User: Which surface of this Vibrio imm11 family protein does the 94-residue minibinder cover?

Target: MMYYVLTEFYYKDIYFSYSDRNEFDYLDAQQGKVEENKELLYEIEEIDGKIGCYDILPTLGLPLVSKKFVEKFMYLLGEEIVTFPACIIDNKGNVNRNFLAIYVVNCYKCIELNKSSVKYKTYRSGIKSMRIVDLYLDSEKVGTSSIFRLKEKNGYTIVTKEFKDKCGSFNGLHFQEINL

Starting binder: GDDDPFAPQRNPELRELRLRRRQRGDAELVLRRARKAWREKNGLEDDTPENQARFMQEMFADPDNPDEPFTFDSFEDEDEALELALLLLELLKQ

Predicted structure:
């Protein structure tokens, strides 16, 4: 099974930022601890004319996806993905509600440590970091999931080749092949 | 060029740079929350530059070189910064 790291991309170096005005704080939202049907607010300096070209937007917070993206992956809703209504507001008060926040449900401890190049570092507080130099996955630990997060490394969203192929018409995505 | 919204996406180095900048933004947000929890445990009211520097030193300084300043730029990279920020916040909420 081929796997890919999914990343979001916008033509400008900007991020749609999860707002402090939300009822649910940033960390709780990142863990999917959001009341169903509560609209999540994201802030940006300016909503430009190119936003409609994108099917996923880079965020500080849960990623934002187009309605077309959600329709394509509706068979995963309630199983592997959950969505929340979202509102993007800019500094001039313009609003865009054409995107939804997406939460990837499954999070697996699945790095193949015997093949992966990792480095550990311990800090004064006793916390330890893990740096992945060369990532390999243990395919037996991921099951049949199409999209999941790495428990060992926050910020990594992994997808199957089938998921990637279904995204072929979508804009704003990049897929980096995982070794093996 | 400028009218193609996906031209920069085709540049692998630019994509990597933007990923790191996003991770830095995330890490700074989480560290601010962890620092607030730390301030509350230590009876410190304000988020002054002095308290920010003290927080970073107490949490991340090299035990063998405790006088060497640790700042956000002392992290190896932004991915590490985000990972450590999340672990630290979890520790401080206990």
């Amino acid at each position: 099974m081929m796997y890919y790291v999914l990343t979001e991309f916008y033509y400008k170096d900007i991020y749609f930022s999860y707002s402090d005005r939300n009822e649910f704080d940033y960390l709780d939202a990142q863990q999917g601890k959001v009341e169903e049907n509560k609209e999540l607010l994201y802030e940006i300096e300016e909503i430009d004319g190119k936003i409609g070209c994108y099917d996923i937007l880079p965020t500080l917070g849960l990623p934002l996806v187009s309605k077309k993206f959600v329709e394509k992956f509706m068979y995963l809703l309630g199983e592997e993905i959950v969505t929340f209504p979202a509102c993007i507001i800019d500094n001039k008060g313009n609003v865009n509600r054409n995107f939804l926040a997406i939460y990837v449900v499954n999070c697996y401890k699945c790095i193949e440590l015997n093949k992966s190049s990792v480095k550990y570092k311990t800090y004064r507080s006793g916390i330890k970091s893990m740096r992945i130099v060369d990532l390999y996955l243990d395919s037996e630990k991921v099951g049949t999931s199409s999209i999941f997060r790495l428990k060992e490394k926050n910020g990594y969203t992994i997808v199957t080749k089938e998921f990637k192929d279904k995204c072929g018409s979508f804009n704003g995505l990049h897929f980096q092949e995982i070794n093996l | 060029g400028d009218d193609d919204p996906f031209a920069p996406q085709r540049n692998p180095e630019l994509r990597e740079l933007r990923l790191r900048r996003r991770q830095r933004g995330d890490a700074e947000l989480v560290l601010r929350r962890a620092r607030k929890a730390w301030r509350e445990k230590n009876g410190l009211e304000d988020d002054t530059p002095e308290n920010q520097a003290r927080f970073m030193q107490e949490m991340f300084a090299d035990p063998d070189n405790p006088d060497e300043p640790f700042t956000f730029d002392s992290f190896e990279d932004e991915d590490e910064a985000l990972e450590l920020a999340l672990l630290l916040l979890e520790l401080l909420k206990q």

Reply: It covers a broad surface made largely of loops. The binder's opening loop lies against target Cys53 and Tyr54, and helix 1 runs past target Phe9, Asp13, Leu60 and Tyr26. Helices 2 and 3 meet the target stretch around Tyr123 and Ile127. All structures and binding effects here are computed, with none measured.

User: What does Phe6→Met do in the binder's opening loop?

Reply: Computed binding is essentially unchanged. The phenylalanine ring rests against target Cys53, Tyr54 and Asn171, while methionine keeps only Asn171, so the wider coverage seems dispensable. Only candidates that rank better are carried forward, so the start remains the working design.

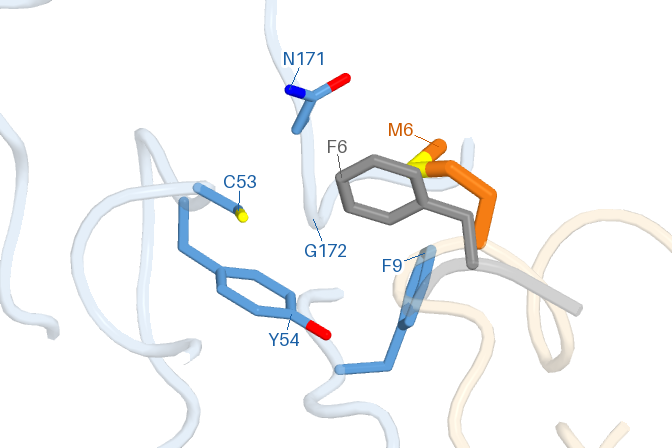
Phe6→Met, with the old side chain gray, the new one orange, and target Cys53, Tyr54 and Asn171 blue. In every panel, a dashed line is a polar contact in that particular model; the description keeps to bonds found in a majority of the models.

User: And Met59→Trp in helix 2?

Reply: It ranks about the same. Methionine holds target Ser125 through backbone hydrogen bonds. Tryptophan keeps part of that bonding and leans on the serine, with no evident net benefit.

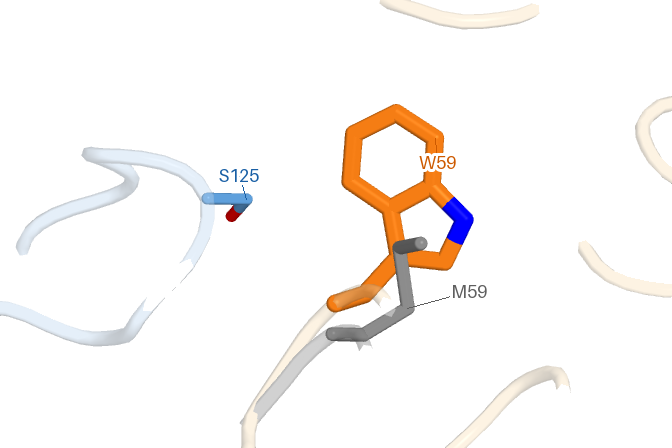
Met59→Trp beside target Ser125.

User: What about Arg18→Thr in helix 1?

Reply: The edit is computed to be neutral. Arginine hydrogen-bonds to the backbone of target Tyr10, Tyr11 and Lys12 and touches Phe9 and Asp13. The shorter threonine reaches only Phe9, and the contacts don't explain why this costs so little.

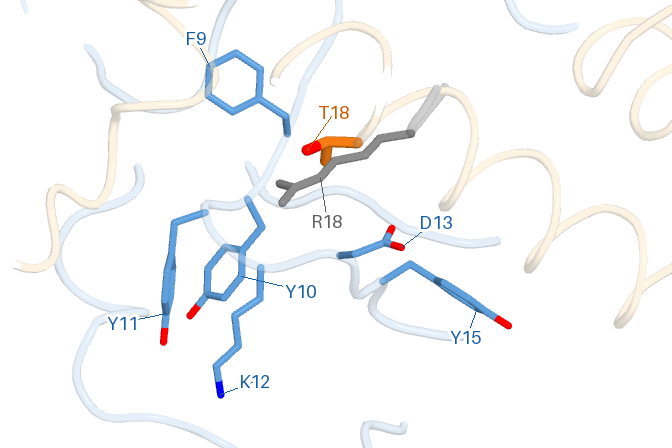
Arg18→Thr beside the target loop from Phe9 to Asp13.

User: How does Leu88→Ala in helix 3 fare?

Reply: Computed binding goes up, and this candidate becomes the working design. Leucine only grazes target Ser125 and Ile127, and alanine grazes Ile127. Elsewhere, binder Leu87 settles on target Ile127 and binder Arg33 bonds to the backbone of target Tyr18, while binder Pro8 and Phe60 lose contacts. A small side chain may let the helix seat better.

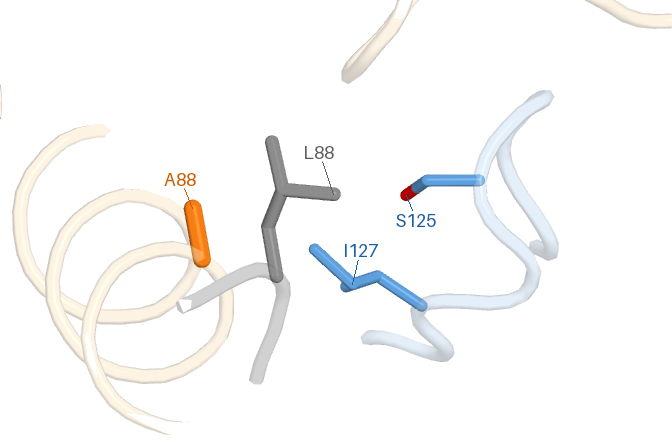
Leu88→Ala near target Ser125 and Ile127.

User: And Ala88→Met at the same position?

Reply: That ranks worse, so alanine stays. Methionine finds no lasting partner on the target, and the bond from binder Arg33 to target Tyr18 disappears. As with leucine, the bulk seems to affect how other residues fit while adding little itself.

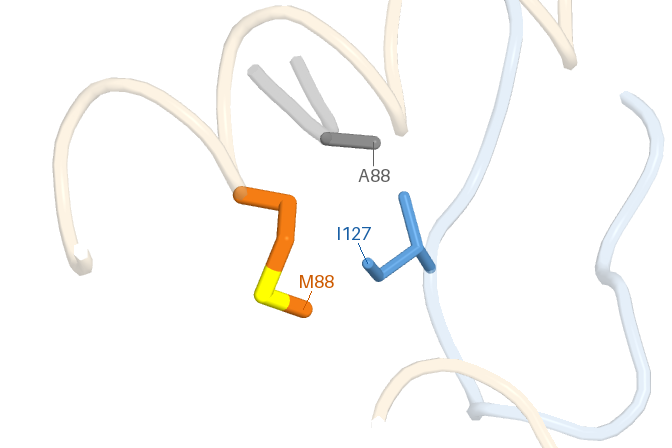
Ala88→Met near target Ile127.

User: What happens with Asp26→Glu in helix 1?

Reply: It is computed to be favorable and joins the working design. Both acids hydrogen-bond to target Tyr26 and touch Leu60. Glutamate, one carbon longer, also lies against that tyrosine and bonds to the backbone of target Gly61. The extra reach probably gives the carboxylate a better fit among these partners.

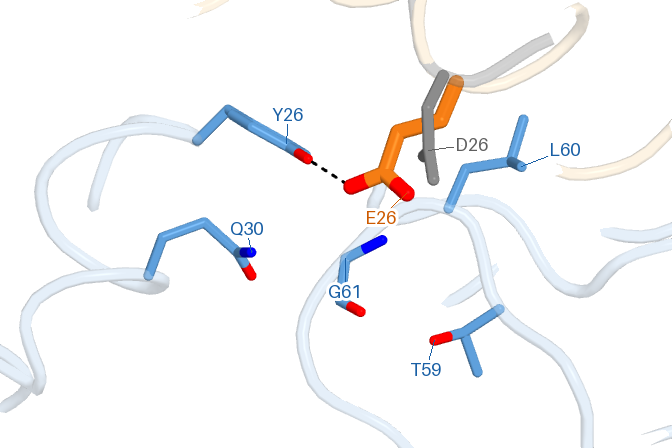
Asp26→Glu among target Tyr26, Leu60 and Gly61.

User: How about Arg18→Phe?

Reply: The ranking holds level. The ring lies along target Tyr11, Lys12 and Asp13 but cannot make arginine's hydrogen bonds to their loop. Together with the threonine result, this suggests a tolerant position.

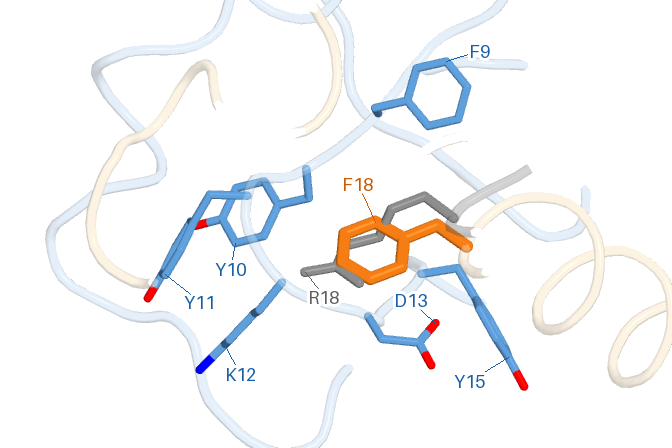
Arg18→Phe beside target Tyr11, Lys12 and Asp13.

User: What does Gly25→Ala do in helix 1?

Reply: This candidate ranks better and becomes the working design. Glycine hardly reaches target Leu60, whereas alanine's methyl group rests against it. That nonpolar contact may explain the gain, perhaps helped by alanine's greater preference for helices.

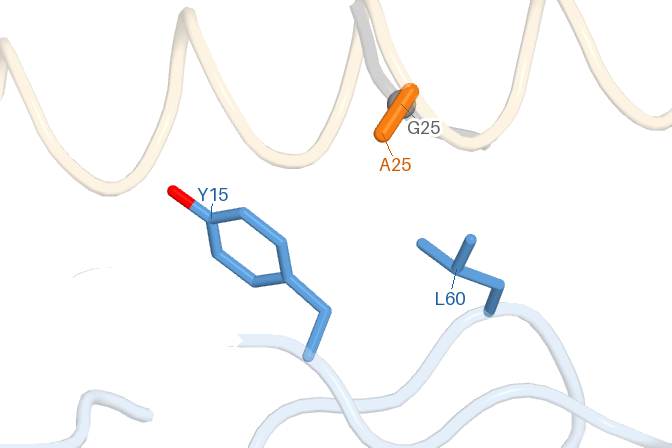
Gly25→Ala near target Tyr15 and Leu60.

User: And Arg21→Lys, a turn earlier?

Reply: Computed binding stays about where it is. Lysine preserves both the salt bridge to target Asp13 and the contact with Tyr15, so either positive side chain appears to serve.

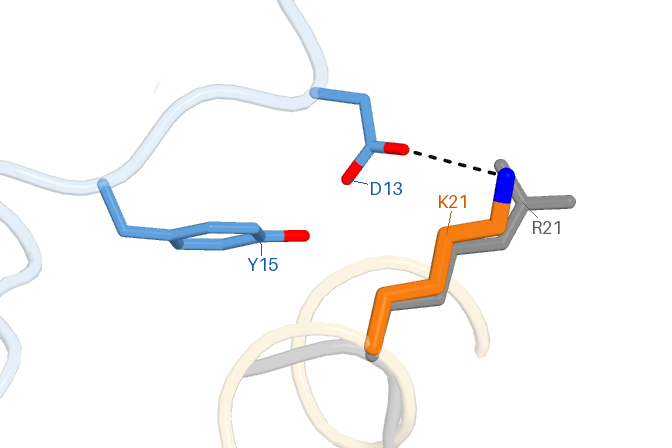
Arg21→Lys beside target Asp13 and Tyr15.

User: What about Glu26→Phe?

Reply: Computed binding goes down, and glutamate stays. The ring still touches target Tyr26 and Leu60 but cannot hydrogen-bond to Tyr26 or Gly61. Binder Ala25 also loses its contact with target Leu60, which suggests that the ring crowds this partly polar site.

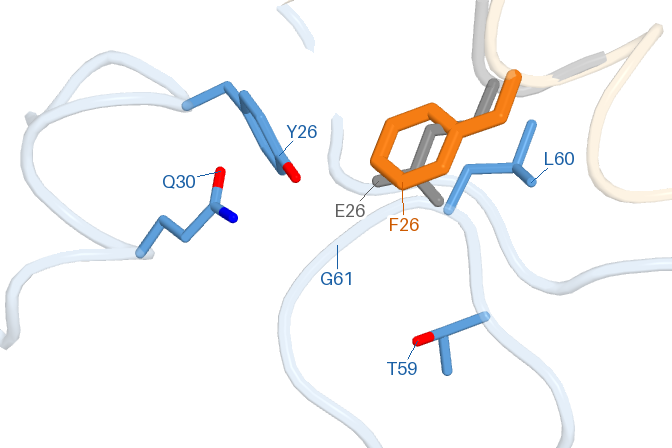
Glu26→Phe among target Tyr26, Leu60 and Gly61.

User: How do Glu76→Arg, in the loop before helix 3, and Leu84→Ile, within that helix, do together?

Reply: The pair ranks about even with the working design. Arginine replaces a salt bridge to target Arg131 with a close like charge, but hydrogen-bonds to Ser129 and touches Lys121. Isoleucine keeps leucine's contacts with target Tyr123 and Ser129 and adds Ile127. Gains and losses may cancel, though neither edit is tested alone.

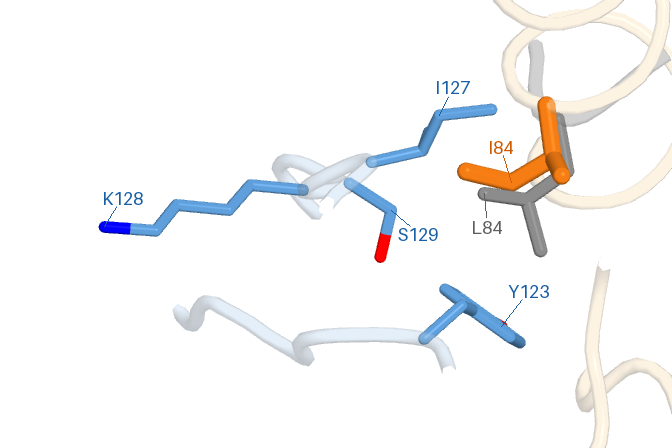
Leu84→Ile beside target Tyr123, Ile127 and Ser129.

User: And Asp79→Asn in helix 3?

Reply: The computed effect is neutral. A salt bridge to target Lys153 becomes a hydrogen bond, so an uncharged polar partner may be enough.

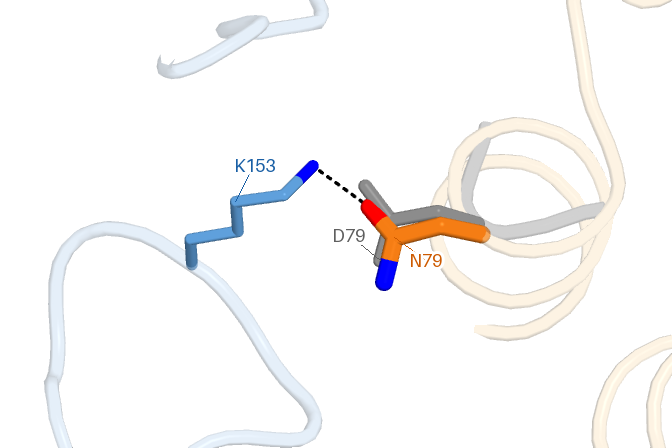
Asp79→Asn beside target Lys153.

User: What happens with Glu26→Gly?

Reply: It ranks about the same, so glutamate remains. Glycine gives up the hydrogen bonds to target Tyr26 and Gly61 and only brushes Tyr15 and Leu60. Those bonds therefore seem inessential. Binder Arg18 and Arg22 rearrange their contacts, but whether that compensates is unclear.

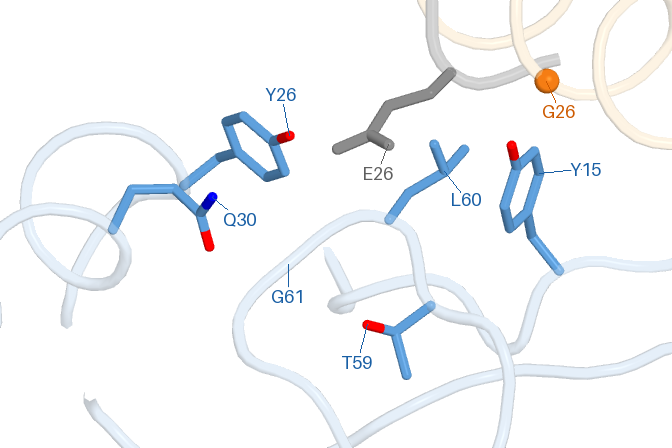
Glu26→Gly near target Tyr15, Tyr26, Leu60 and Gly61.

User: And Glu26→Met?

Reply: This candidate ranks far worse and is set aside. Methionine keeps only the contact with target Leu60, and binder Leu86 and Glu90 lose their hold on target Tyr26 and Leu27. Since glycine is tolerated, the likely problem is nonpolar bulk beside polar groups it cannot satisfy. The contacts don't establish why methionine costs more than phenylalanine.

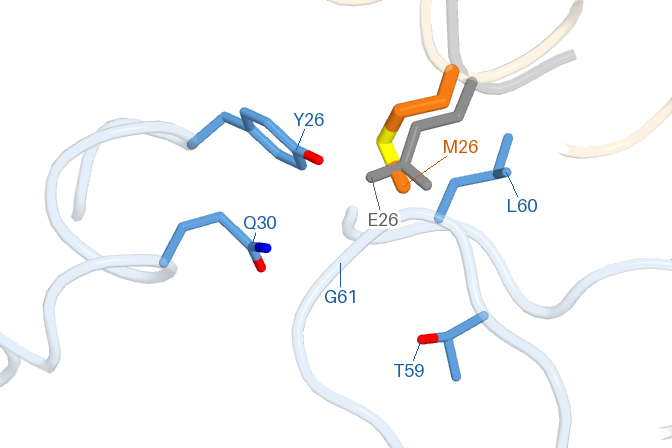
Glu26→Met among target Tyr26, Leu60 and Gly61.

User: What does Asp3→Leu do in the opening loop?

Reply: Computed binding holds steady. Aspartate's backbone hydrogen-bonds to target Lys50, while leucine has no persistent contact. This end of the binder probably contributes little.

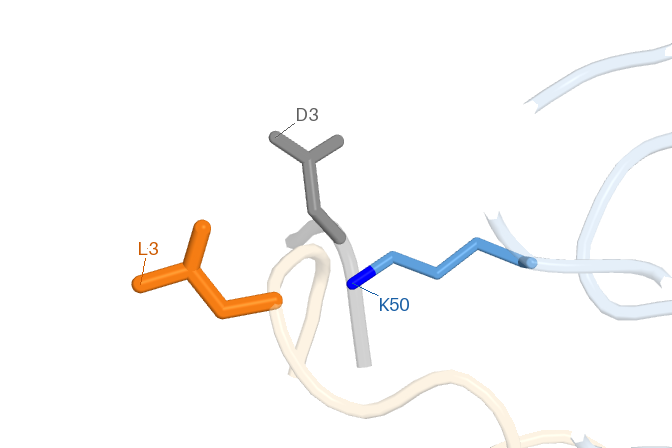
Asp3→Leu near target Lys50.

User: How about Glu58→Asp in helix 2?

Reply: There is no real change in rank. Both acids only skim target Arg124 and Ser125, so shortening the side chain has little to disturb.

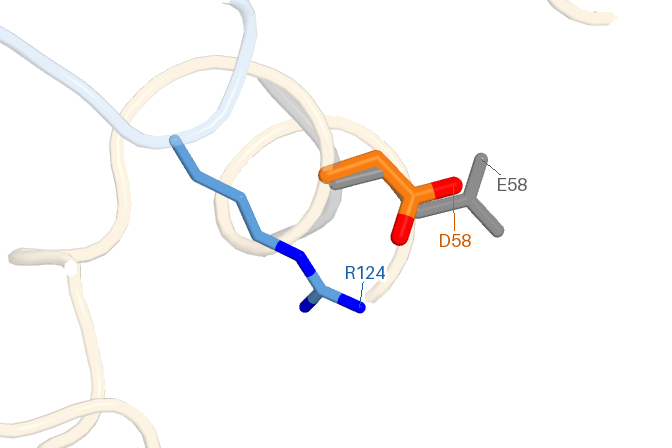
Glu58→Asp near target Arg124.

User: What about Arg33→Leu in helix 1 together with Leu84→Ala in helix 3?

Reply: The pair is computed to be favorable, and both edits enter the working design. Leucine at 33 gives up a salt bridge to target Asp20 but stays against Tyr26. Alanine at 84 keeps target Tyr123 and releases Ser129. Binder Phe60 and Phe75 now meet target Tyr123 and binder Glu80 bonds to target Ser129, although binder Glu83 loses polar contacts. The smaller residue may let the rings gather around the tyrosine, but neither edit can be credited alone.

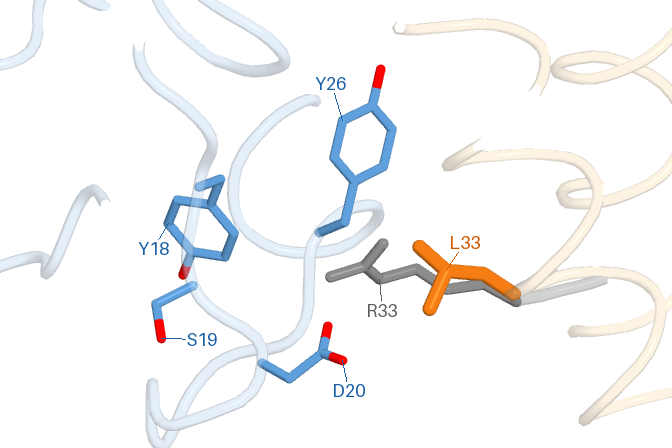
Arg33→Leu near target Asp20 and Tyr26.

User: Which design ranks best overall?

Reply: The one carrying Gly25→Ala, Asp26→Glu, Arg33→Leu, Leu84→Ala and Leu88→Ala. It ranks far better than the start, and its interface is predicted with confidence.

Final binder: GDDDPFAPQRNPELRELRLRRRQRAEAELVLRLARKAWREKNGLEDDTPENQARFMQEMFADPDNPDEPFTFDSFEDEDEALEAALLALELLKQ

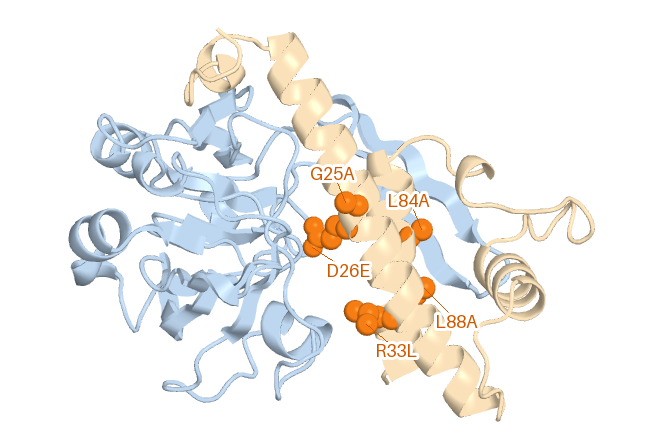
The final complex, with the target pale blue, the binder pale orange and side chains that differ from the start as orange spheres.

User: What does this target want from a binder?

Reply: The predictions favor a close fit of helix 1 against target Leu60 and Tyr26. That means alanine at binder position 25 and glutamate rather than aspartate at 26, though glycine is tolerated there. Nonpolar binder residues 29, 30 and 33 line the tyrosine.

Around target Tyr123 and Ile127, they favor alanine at binder position 88, and alanine at 84 when paired with leucine at 33. Binder Phe60, Phe70 and Phe75 surround that tyrosine, and binder acids face target Arg131 and Lys153. The rings are untested by edits, however, and the charge at 79 appears optional. Binder positions 3, 6, 18, 21, 58 and 59 accept the replacements tried without gain.

The predictions disfavor long side chains at binder position 88 and, above all, large nonpolar ones at 26.